The target is an acyl carrier protein from Actinomycetes.

Target sequence: MTQMNDNAPATRTLREEELTARVKDTVIAVLELDISREQLTEDTSLYSSFLGMDSMTLLHLLVTLEQEFGIEIDDEDVMNAEMKKVGSLIDLVGRLVVRDGAR

Starting nanobody, numbered sequentially along the chain: DVQLVESGGGLVQPGGSLRLSCAASGRTRSRWIMGWFRQAPGKAREFVVAITILGGTNDAVSLEGRFTISRDNAKNTVYLQINSLRPEDTAVYYCASPRRLRDPHGRRPSDYDYWGQGTLVTVSS

The predicted pose of the binder on its target:
């Protein structure tokens, strides 16, 4: 850990960093964004004009994440999660990977 | 996997209003997007409007804002409020949902897999 870290939480495990990267890559791919993973910060709003996402596309993204991670996202997970930021999506996936015993 | 039951159709006068309901039961993911179609006598089914579990909508442009969709997630029920009714709105109205989200903005009947039996709206002069 040699880099200065302005907004990151405490040290993450390598597994948590890999999960974060996979979620960001999935967002970039589904939305067909022309940006790097580094430009997609956890504070990025899912509904910003930068991403151009609507709720129809968000639901498509959630189905894609189910397939990528081998998890199941139900109505309650969607409605209880505050789907405002990329970080919210990462948190949801992280919780469901643990719950479902997925990779 | 999902059952859709429409209600609220009937006979109304031009300029009147009507509220249709679609109660959904069964598979959770199939209720994430629910839509309304209509079929007038002798015509193909026509997309009206769809709504997501998060409240986003996908409206047919030709409806001039006369059709308003809403949903009550606690009841798994979607509503279609139809205002300023015209004789050309006479149709059987169908509730539908997709099994898969391959085209999240799909407006064709082929984009939807589950269908209710329909409810008749008749607008008489």
């Amino acid at each position: 850990m040699t880099q200065m870290n302005d907004n990151a939480p405490a040290t993450r495990t390598l597994r948590e960093e890999e999960l974060t990267a996979r979620v960001k890559d999935t967002v970039i791919a589904v939305l067909e964004l022309d940006i790097s993973r580094e430009q997609l910060t956890e504070d990025t709003s899912l509904y910003s004009s930068f991403l151009g996402m609507d709720s129809m596309t968000l639901l498509h993204l959630l189905v894609t994440l189910e397939q990528e991670f081998g998890i199941e996202i139900d109505d309650e997970d969607v409605m209880n999660a505050e789907m405002k930021k990329v970080g919210s999506l990462i948190d949801l996936v992280g919780r469901l990977v643990v719950r479902d015993g997925a990779r | 996997d999902v059952q859709l039951v429409e209600s609220g159709g009937g006979l109304v006068q031009p300029g009147g209003s009507l509220r249709l309901s679609c109660a959904a039961s069964g598979r959770t993911r199939s209720r994430w997007i629910m839509g309304w179609f209509r079929q007038a006598p002798g015509k193909a089914r026509e997309f009206v409007v769809a709504i997501t579990i998060l409240g986003g909508t996908n409206d047919a442009v030709s409806l001039e804002g006369r059709f308003t969709i809403s949903r009550d997630n606690a009841k798994n029920t979607v509503y279609l409020q139809i205002n300023s009714l015209r004789p050309e709105d006479t149709a059987v109205y169908y509730c539908a949902s997709p099994r898969r989200l391959r085209d999240p903005h799909g407006r064709r009947p082929s984009d939807y897999d589950y269908w209710g039996q329909g409810t008749l709206v008749t607008v008489s002069s």

All structures and binding changes here came from a computer model judging predicted interfaces, and none were measured.

The first mutant changed the nanobody's arginine 31 to proline and threonine 52 to alanine. Arg31, in CDR1, had formed a salt bridge with the target's Asp75, while Thr52, in CDR2, had hydrogen-bonded to its Ser55 and packed against Met56 and Leu59. The pair was predicted to diminish binding sharply, and no reliable pose emerged. Neither replacement can make those polar side-chain contacts, which probably mattered.

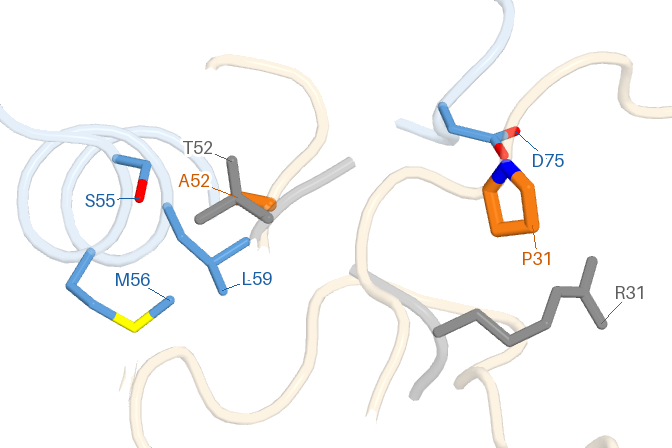
Arginine 31 to proline and threonine 52 to alanine near target Ser55, Met56, Leu59 and Asp75, with old side chains gray, new ones orange and target residues blue. Each close-up shows one of several predicted models, with close polar atoms joined by dashes; only those that persist from model to model count as bonds in the text.

Next came isoleucine 53 to aspartate and leucine 54 to methionine, both in CDR2. Ile53 had rested on the target's Leu59, Asp75 and Met79, and Leu54 on its Ser55 and Val78. This mutant was expected to be a much weaker binder and could not be placed with confidence. A carboxylate among greasy side chains, close to another carboxylate, was a plausible cause.

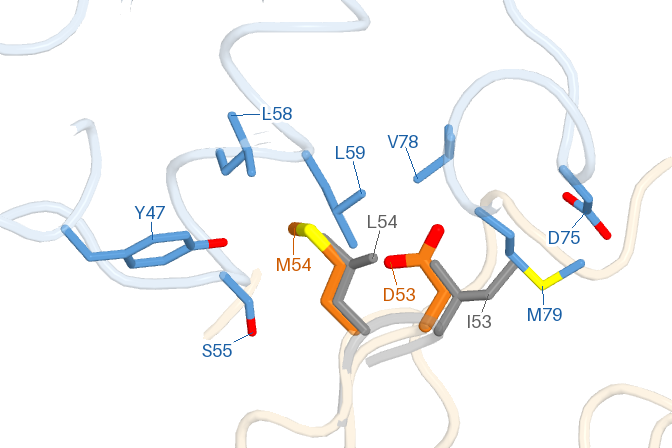
Isoleucine 53 to aspartate and leucine 54 to methionine, overlaid on the earlier pose near target Leu59, Asp75, Val78 and Met79.

The same stretch, which spanned the target from Ser55 to Met79, then received threonine 52 to valine, isoleucine 53 to leucine and leucine 54 to arginine. Together they were predicted to diminish binding greatly, leaving no trustworthy pose. Valine lacks the hydroxyl that bonded to the target's Ser55, and arginine brings charge to a largely nonpolar patch, so either could have contributed.

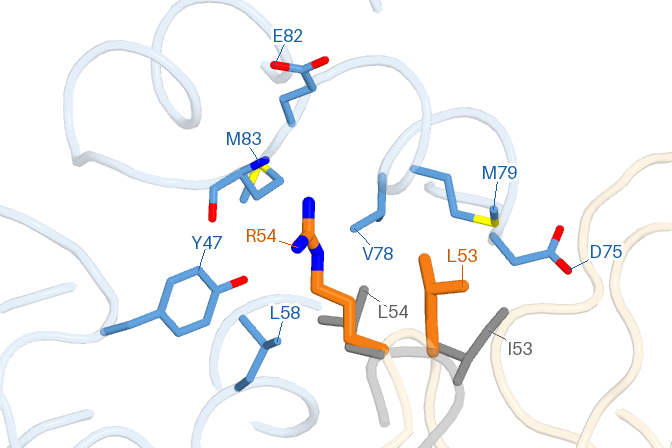
Isoleucine 53 to leucine and leucine 54 to arginine near target Leu58, Val78 and Met79.

Another mutant combined isoleucine 53 to leucine and leucine 54 to isoleucine with proline 104 to arginine in CDR3, where the proline had lain against the target's Met56 and His60. A far weaker binder was expected, again without a dependable pose. The CDR2 edits only moved a branch point, so either shape mattered there or the arginine was disruptive.

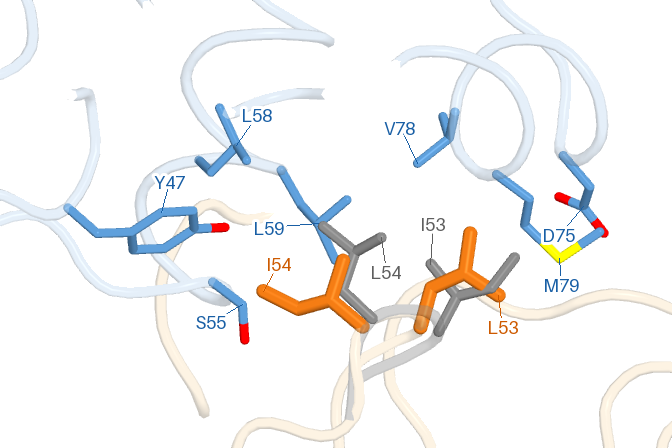
Isoleucine 53 to leucine and leucine 54 to isoleucine, overlaid on the earlier pose near target Ser55, Leu59, Val78 and Met79.

Threonine 28 to arginine in CDR1 was paired with arginine 102 to proline in CDR3. Thr28 had leaned on the target's Asp75, and Arg102 had made no lasting contact. These edits were predicted to boost binding, and both were carried forward in the new running best. Arg28 formed salt bridges with the target's Asp74 and Glu76, while Pro102 packed on its Met56 and made a backbone hydrogen bond to His60. The nanobody's Leu54 also reached target Leu58 and Leu59, though some packing was lost elsewhere. A positive charge likely suited that acidic stretch, but the proline may have helped as well.

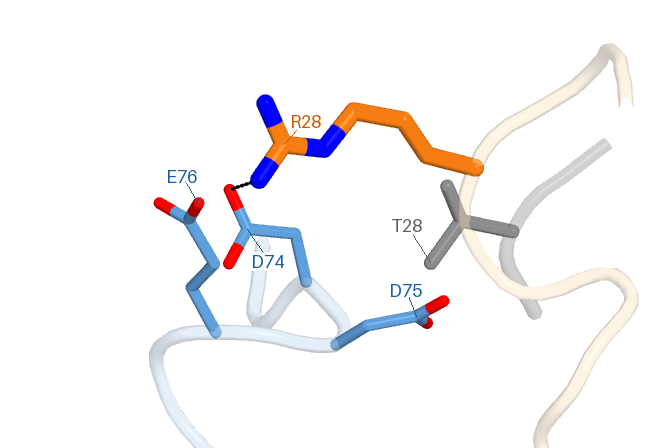
Threonine 28 to arginine beside target Asp74, Asp75 and Glu76.

On that background came threonine 52 to asparagine, isoleucine 53 to threonine and leucine 54 to isoleucine. The old residues had supplied the hydrogen bond to the target's Ser55 and packing on its Leu58, Leu59, Val78 and Met79. The combination was predicted to diminish binding severely, and its position was uncertain. A more polar CDR2 may have been a poor match for this hydrophobic surface.

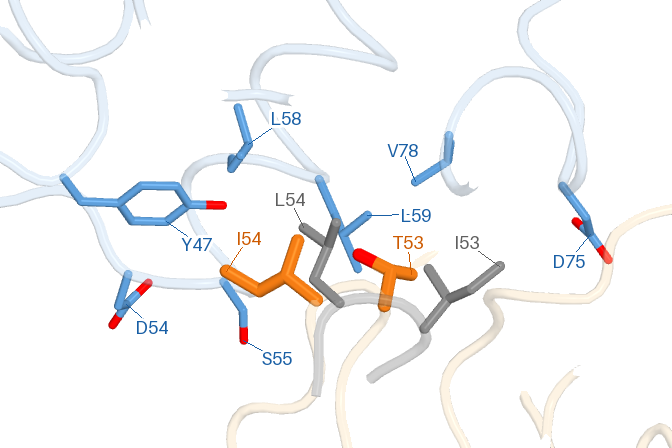
Isoleucine 53 to threonine and leucine 54 to isoleucine, overlaid on the earlier pose near target Ser55, Leu58, Leu59 and Val78.

In CDR1, arginine 29 to leucine, arginine 31 to lysine and tryptophan 32 to tyrosine were tried together. The arginines had paired with the target's Glu66 and Asp75, respectively. Trp32 had covered its Leu59, Leu62, Ile73 and Val78 and hydrogen-bonded to Asp75. The result was expected to be a much weaker binder, with no credible pose. Losing a charge while shrinking the large ring probably weakened the loop's hold.

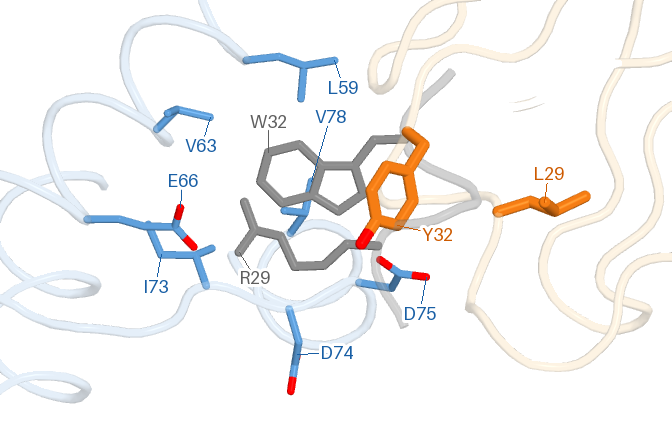
Arginine 29 to leucine and tryptophan 32 to tyrosine, overlaid on the earlier pose near target Leu59, Glu66, Ile73 and Asp75.

The following mutant carried leucine 54 to phenylalanine and asparagine 58 to methionine in CDR2, plus arginine 107 to proline in CDR3. Only Leu54 had held steady contacts, with the target's Ser55, Leu58, Leu59 and Val78. This one was expected to be a stronger binder and became the running best, with all its edits kept. Phe54 retained those contacts and extended to the target's Leu62 and Met83, the nanobody's Met58 settled on target Met56, and Pro107 made no steady contact. Ser30 and Arg31 in CDR1 gained hydrogen bonds to target Asp75, while Arg28 left Asp74 and now paired with Glu72. Fuller hydrophobic packing seemed the likeliest benefit.

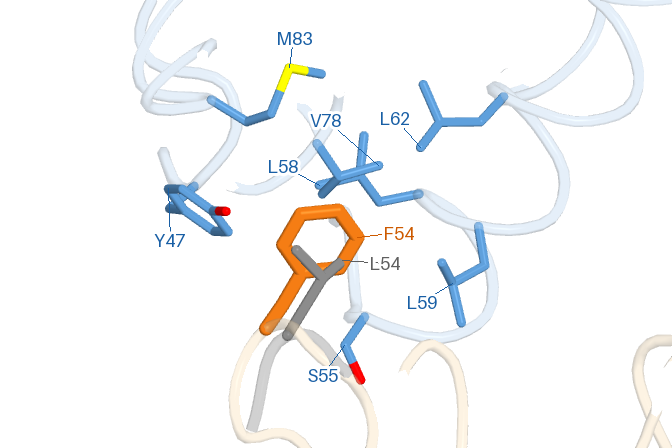
Leucine 54 to phenylalanine among target Leu58, Leu59, Leu62, Val78 and Met83.

Phenylalanine 54 to isoleucine was then combined with proline 104 to arginine. The ring had occupied the hydrophobic patch just described, whereas Pro104 now only grazed the target's Met56. The edits were predicted to diminish binding. Ile54 held on to just the target's Ser55 and Leu58, and Arg104 lay against its Thr57. The shorter side chain apparently could not reach as far into the patch, although the arginine's share was unknown.

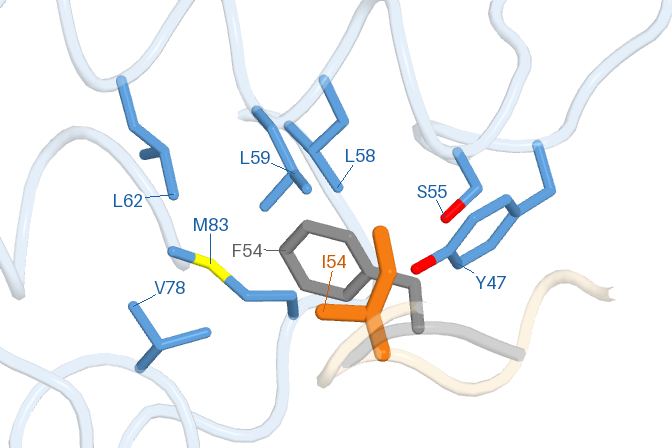
Phenylalanine 54 to isoleucine among target Ser55, Leu58, Leu62, Val78 and Met83.

Serine 30 to histidine and tryptophan 32 to leucine altered residues that had both hydrogen-bonded to the target's Asp75, with Trp32 also covering the patch around Leu62 and Ile73. A much weaker binder was expected, and the nanobody shifted on the target. His30 only brushed target Asp75 and Met79, Leu32 packed on those residues and Val78, and Arg29 lost its salt bridge to target Glu66. Leucine probably could not replace an indole that both filled space and donated a hydrogen bond.

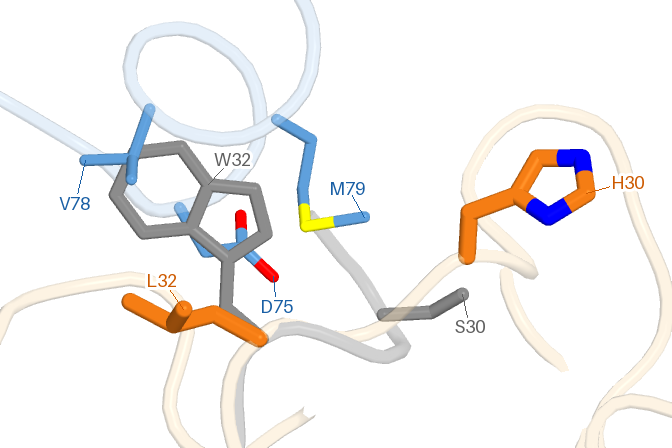
Serine 30 to histidine and tryptophan 32 to leucine near target Asp75, Val78 and Met79, with the old binder laid onto the new pose.

The next edits were arginine 27 to alanine, arginine 29 to lysine and glycine 56 to aspartate. Arg27 had skimmed the target's Asp74 and Asp75, Arg29 had bonded to its Glu66 and Asp75, and Gly56 had hardly met its Ser55. The set was predicted to diminish binding substantially. Ala27 made no steady contact, Lys29 preserved the arginine's bonds, and Asp56 hydrogen-bonded to target Ser55. However, Trp32 lost its bond to target Asp75, and Phe54 its packing on target Leu62. The less positive net charge may also have suited this acidic protein poorly.

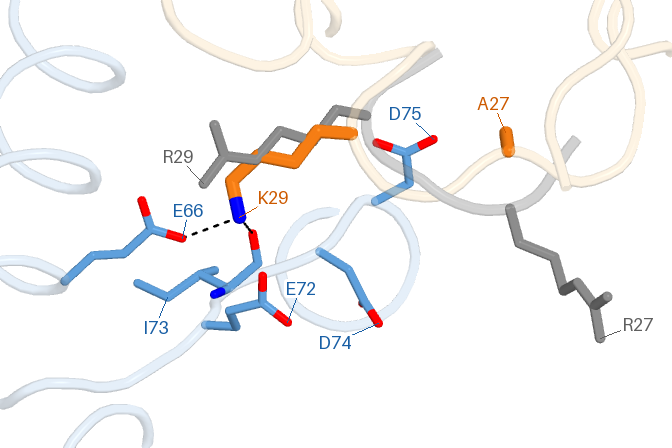
Arginine 27 to alanine and arginine 29 to lysine near target Glu66, Asp74 and Asp75.

Arginine 31 to lysine and tryptophan 32 to glutamate replaced neighbors that had both gripped the target's Asp75. This mutant was expected to be a far weaker binder, and no convincing pose was found. Glutamate presumably failed to cover the tryptophan's hydrophobic patch while also repelling the aspartate.

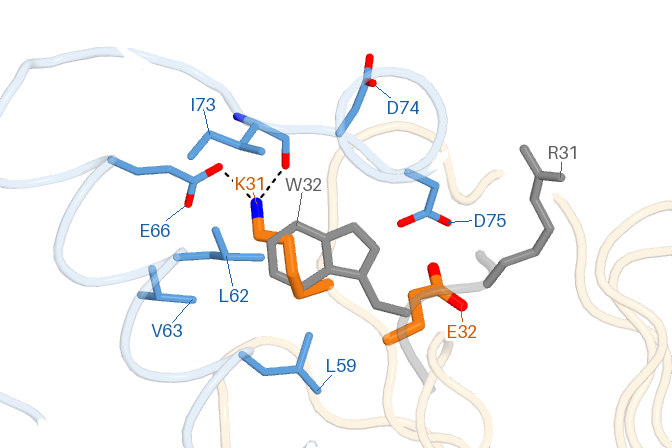
Arginine 31 to lysine and tryptophan 32 to glutamate near target Leu59, Leu62, Ile73 and Asp75.

Arginine 28 to lysine, arginine 29 to threonine and serine 30 to lysine followed. The arginines had formed salt bridges with the target's Glu72 and Glu66, and the serine had bonded to its Asp75. A steep drop in binding was predicted, with the placement unresolved. Net charge was unchanged, which suggested that the position of each charge, or the small hydroxyl side chain, mattered.

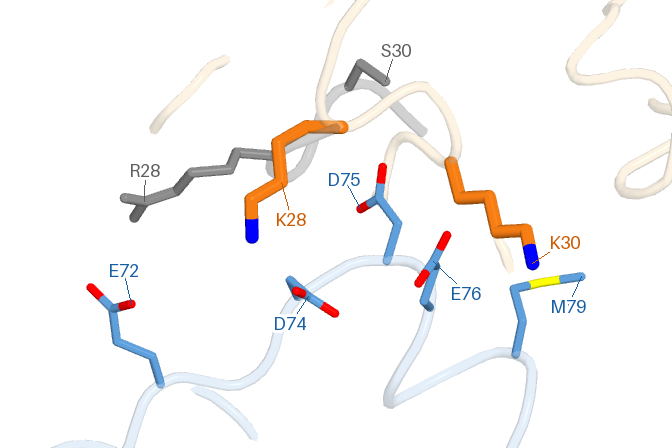
Arginine 28 to lysine and serine 30 to lysine, overlaid on the earlier pose near target Glu72, Asp75 and Glu76.

Another mutant took arginine 29 to phenylalanine, methionine 58 to glycine and proline 104 to phenylalanine. Arg29 had paired with the target's Glu66, while Met58 had packed on its Met56 and Pro104 had brushed the same residue. These edits were predicted to diminish binding heavily and gave no reliable pose. Removing both a salt bridge and a packing side chain was a reasonable explanation.

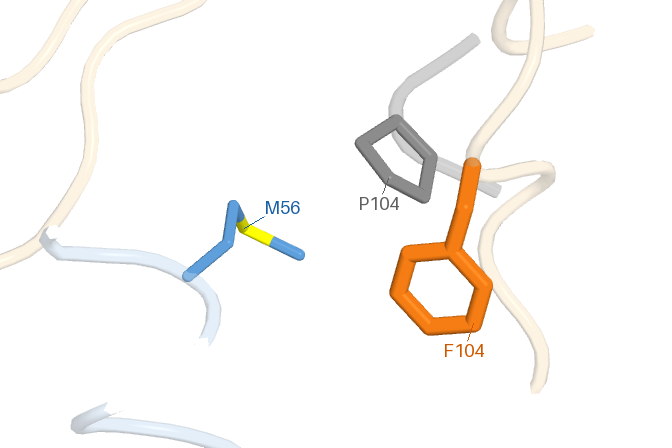
Proline 104 to phenylalanine, overlaid on the earlier pose beside target Met56.

Arginine 28 to lysine returned alongside arginine 31 to glutamine and proline 102 to tyrosine. The arginines had paired with the target's Glu72 and Asp75, and Pro102 by now had little contact with its Met56. The mutant was expected to be a much weaker binder. Lys28 bridged to target Glu76 and Tyr102 packed on target Val63, but Gln31 scarcely reached target Asp75 and Ser30 lost its bonds to it. The unraveling of that network probably outweighed the new contacts.

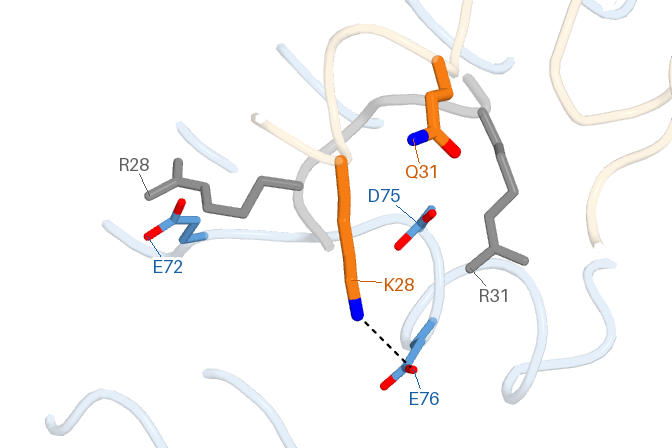
Arginine 28 to lysine and arginine 31 to glutamine near target Glu72, Asp75 and Glu76.

Isoleucine 33 to phenylalanine in CDR1 came with serine 110 to glutamate in CDR3. Ile33 had sat on the target's Met56 and Leu59, while Ser110 had no steady partner. The pair was predicted to diminish binding. Phe33 touched only target Met56, the nanobody's Met58 lost its own contact there, and Glu110 found no partner. The ring may have been too bulky, though the added negative charge could also have hurt.

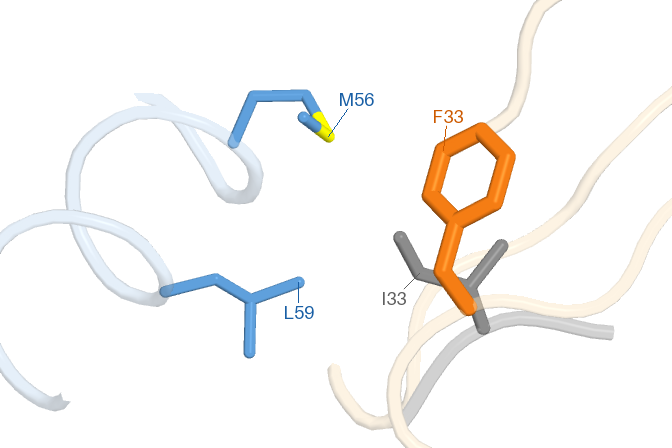
Isoleucine 33 to phenylalanine beside target Met56 and Leu59.

Arginine 28 to tyrosine and proline 102 to phenylalanine put rings in place of the partner of target Glu72 and a residue that skimmed target Met56. A far weaker binder was expected. Tyr28 only grazed the target's Asp75, and Phe102 its Met56, while Ser30 and Arg31 lost hydrogen bonds to target Asp75. The rings apparently offered little in return for the lost polar contacts.

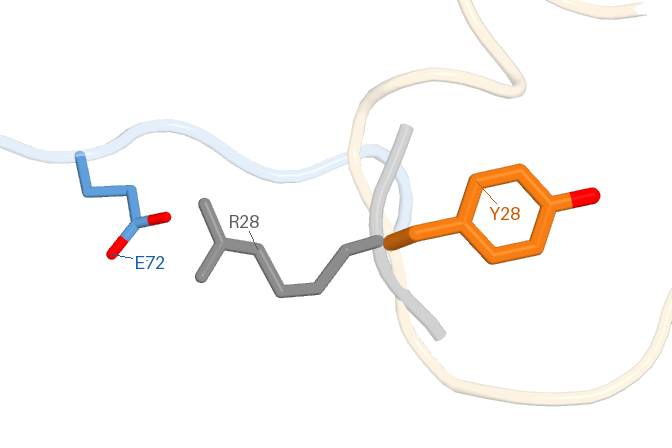
Arginine 28 to tyrosine near target Glu72.

Arginine 29 to lysine was next paired with leucine 101 to methionine in CDR3. Arg29 had bonded to the target's Glu66 and Asp75, and Leu101 had packed on its Leu59, His60 and Val63. The edits were predicted to diminish binding. Lys29 kept the old bonds and added one to the backbone of target Ile73, whereas Met101 traded target His60 and Val63 for Met56. That altered packing might have been the cost, but the contacts gave no clear answer.

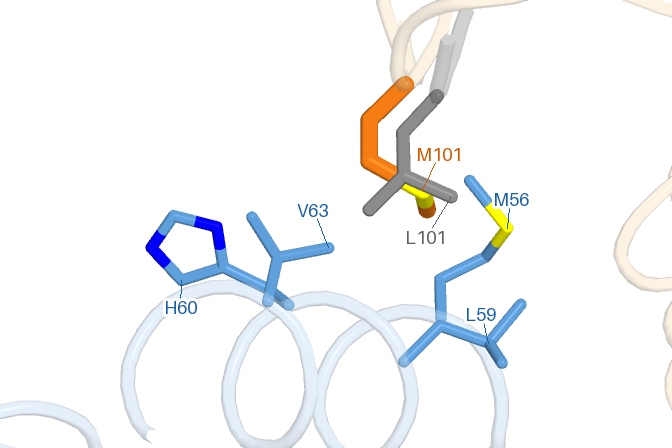
Leucine 101 to methionine near target Met56, Leu59, His60 and Val63.

Arginine 28 to isoleucine, tryptophan 32 to arginine and glycine 56 to arginine were also tested. The old residues had provided, in turn, the salt bridge to target Glu72, the broad packing around target Leu62 and a light touch on target Ser55. This mutant was expected to be a much weaker binder and had no dependable pose. Extra positive charge apparently could not make up for the lost indole and salt bridge.

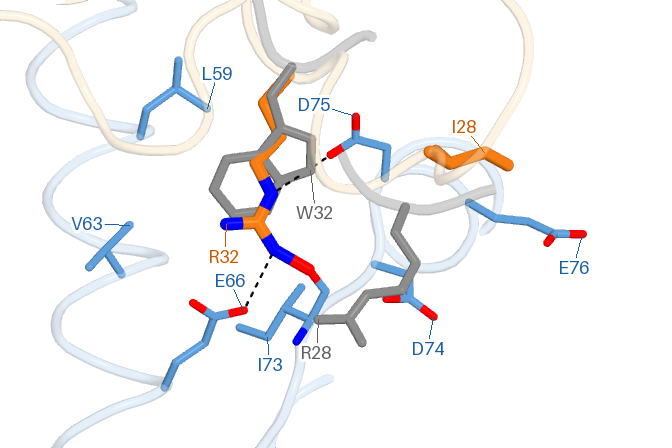
Arginine 28 to isoleucine and tryptophan 32 to arginine near target Leu59, Glu66, Ile73, Asp75 and Glu76.

The best design overall carried threonine 28 to arginine, leucine 54 to phenylalanine, asparagine 58 to methionine, arginine 102 to proline and arginine 107 to proline. It was expected to be a much stronger binder than the start, with moderate confidence in its modelled interface.

Final sequence: DVQLVESGGGLVQPGGSLRLSCAASGRRRSRWIMGWFRQAPGKAREFVVAITIFGGTMDAVSLEGRFTISRDNAKNTVYLQINSLRPEDTAVYYCASPRRLPDPHGPRPSDYDYWGQGTLVTVSS

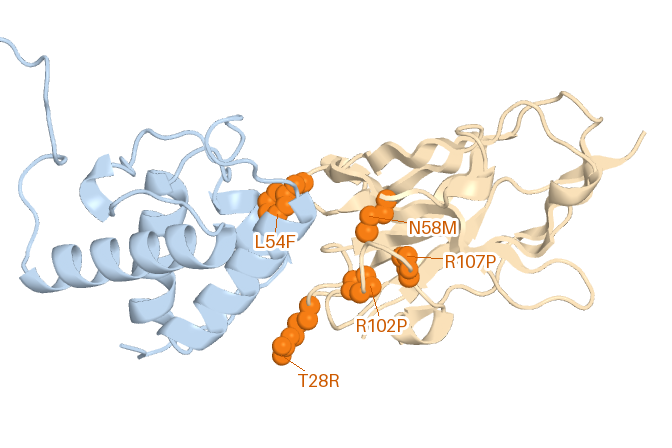
The final complex, with the target pale blue, the nanobody pale orange and side chains that differ from the start as orange spheres.

The predictions favored large aromatics on the target's hydrophobic center, with the nanobody's Trp32 and Phe54 sharing target Leu59, Leu62 and Val78. Around them, they favored aliphatic side chains: Ile33 on target Met56 and Leu59, Ile53 on Val78 and Met79, Met58 on Met56, and Leu101 on Leu59, His60 and Val63. The hydroxyl of the nanobody's Thr52 suited target Ser55.

Along the acidic edge, the favored arrangement had CDR1 arginines 28, 29 and 31 facing target Glu72, Glu66 and Asp75, with Ser30 and Trp32 also bonding to Asp75. Lysine preserved the contacts at position 29 but never appeared in an improved mutant.

The predictions argued against shrinking the aromatics, putting charges on the hydrophobic patch, adding acidic residues or disturbing the bonds around the target's Asp75. Because every mutant combined edits, these preferences remain inferences about each position.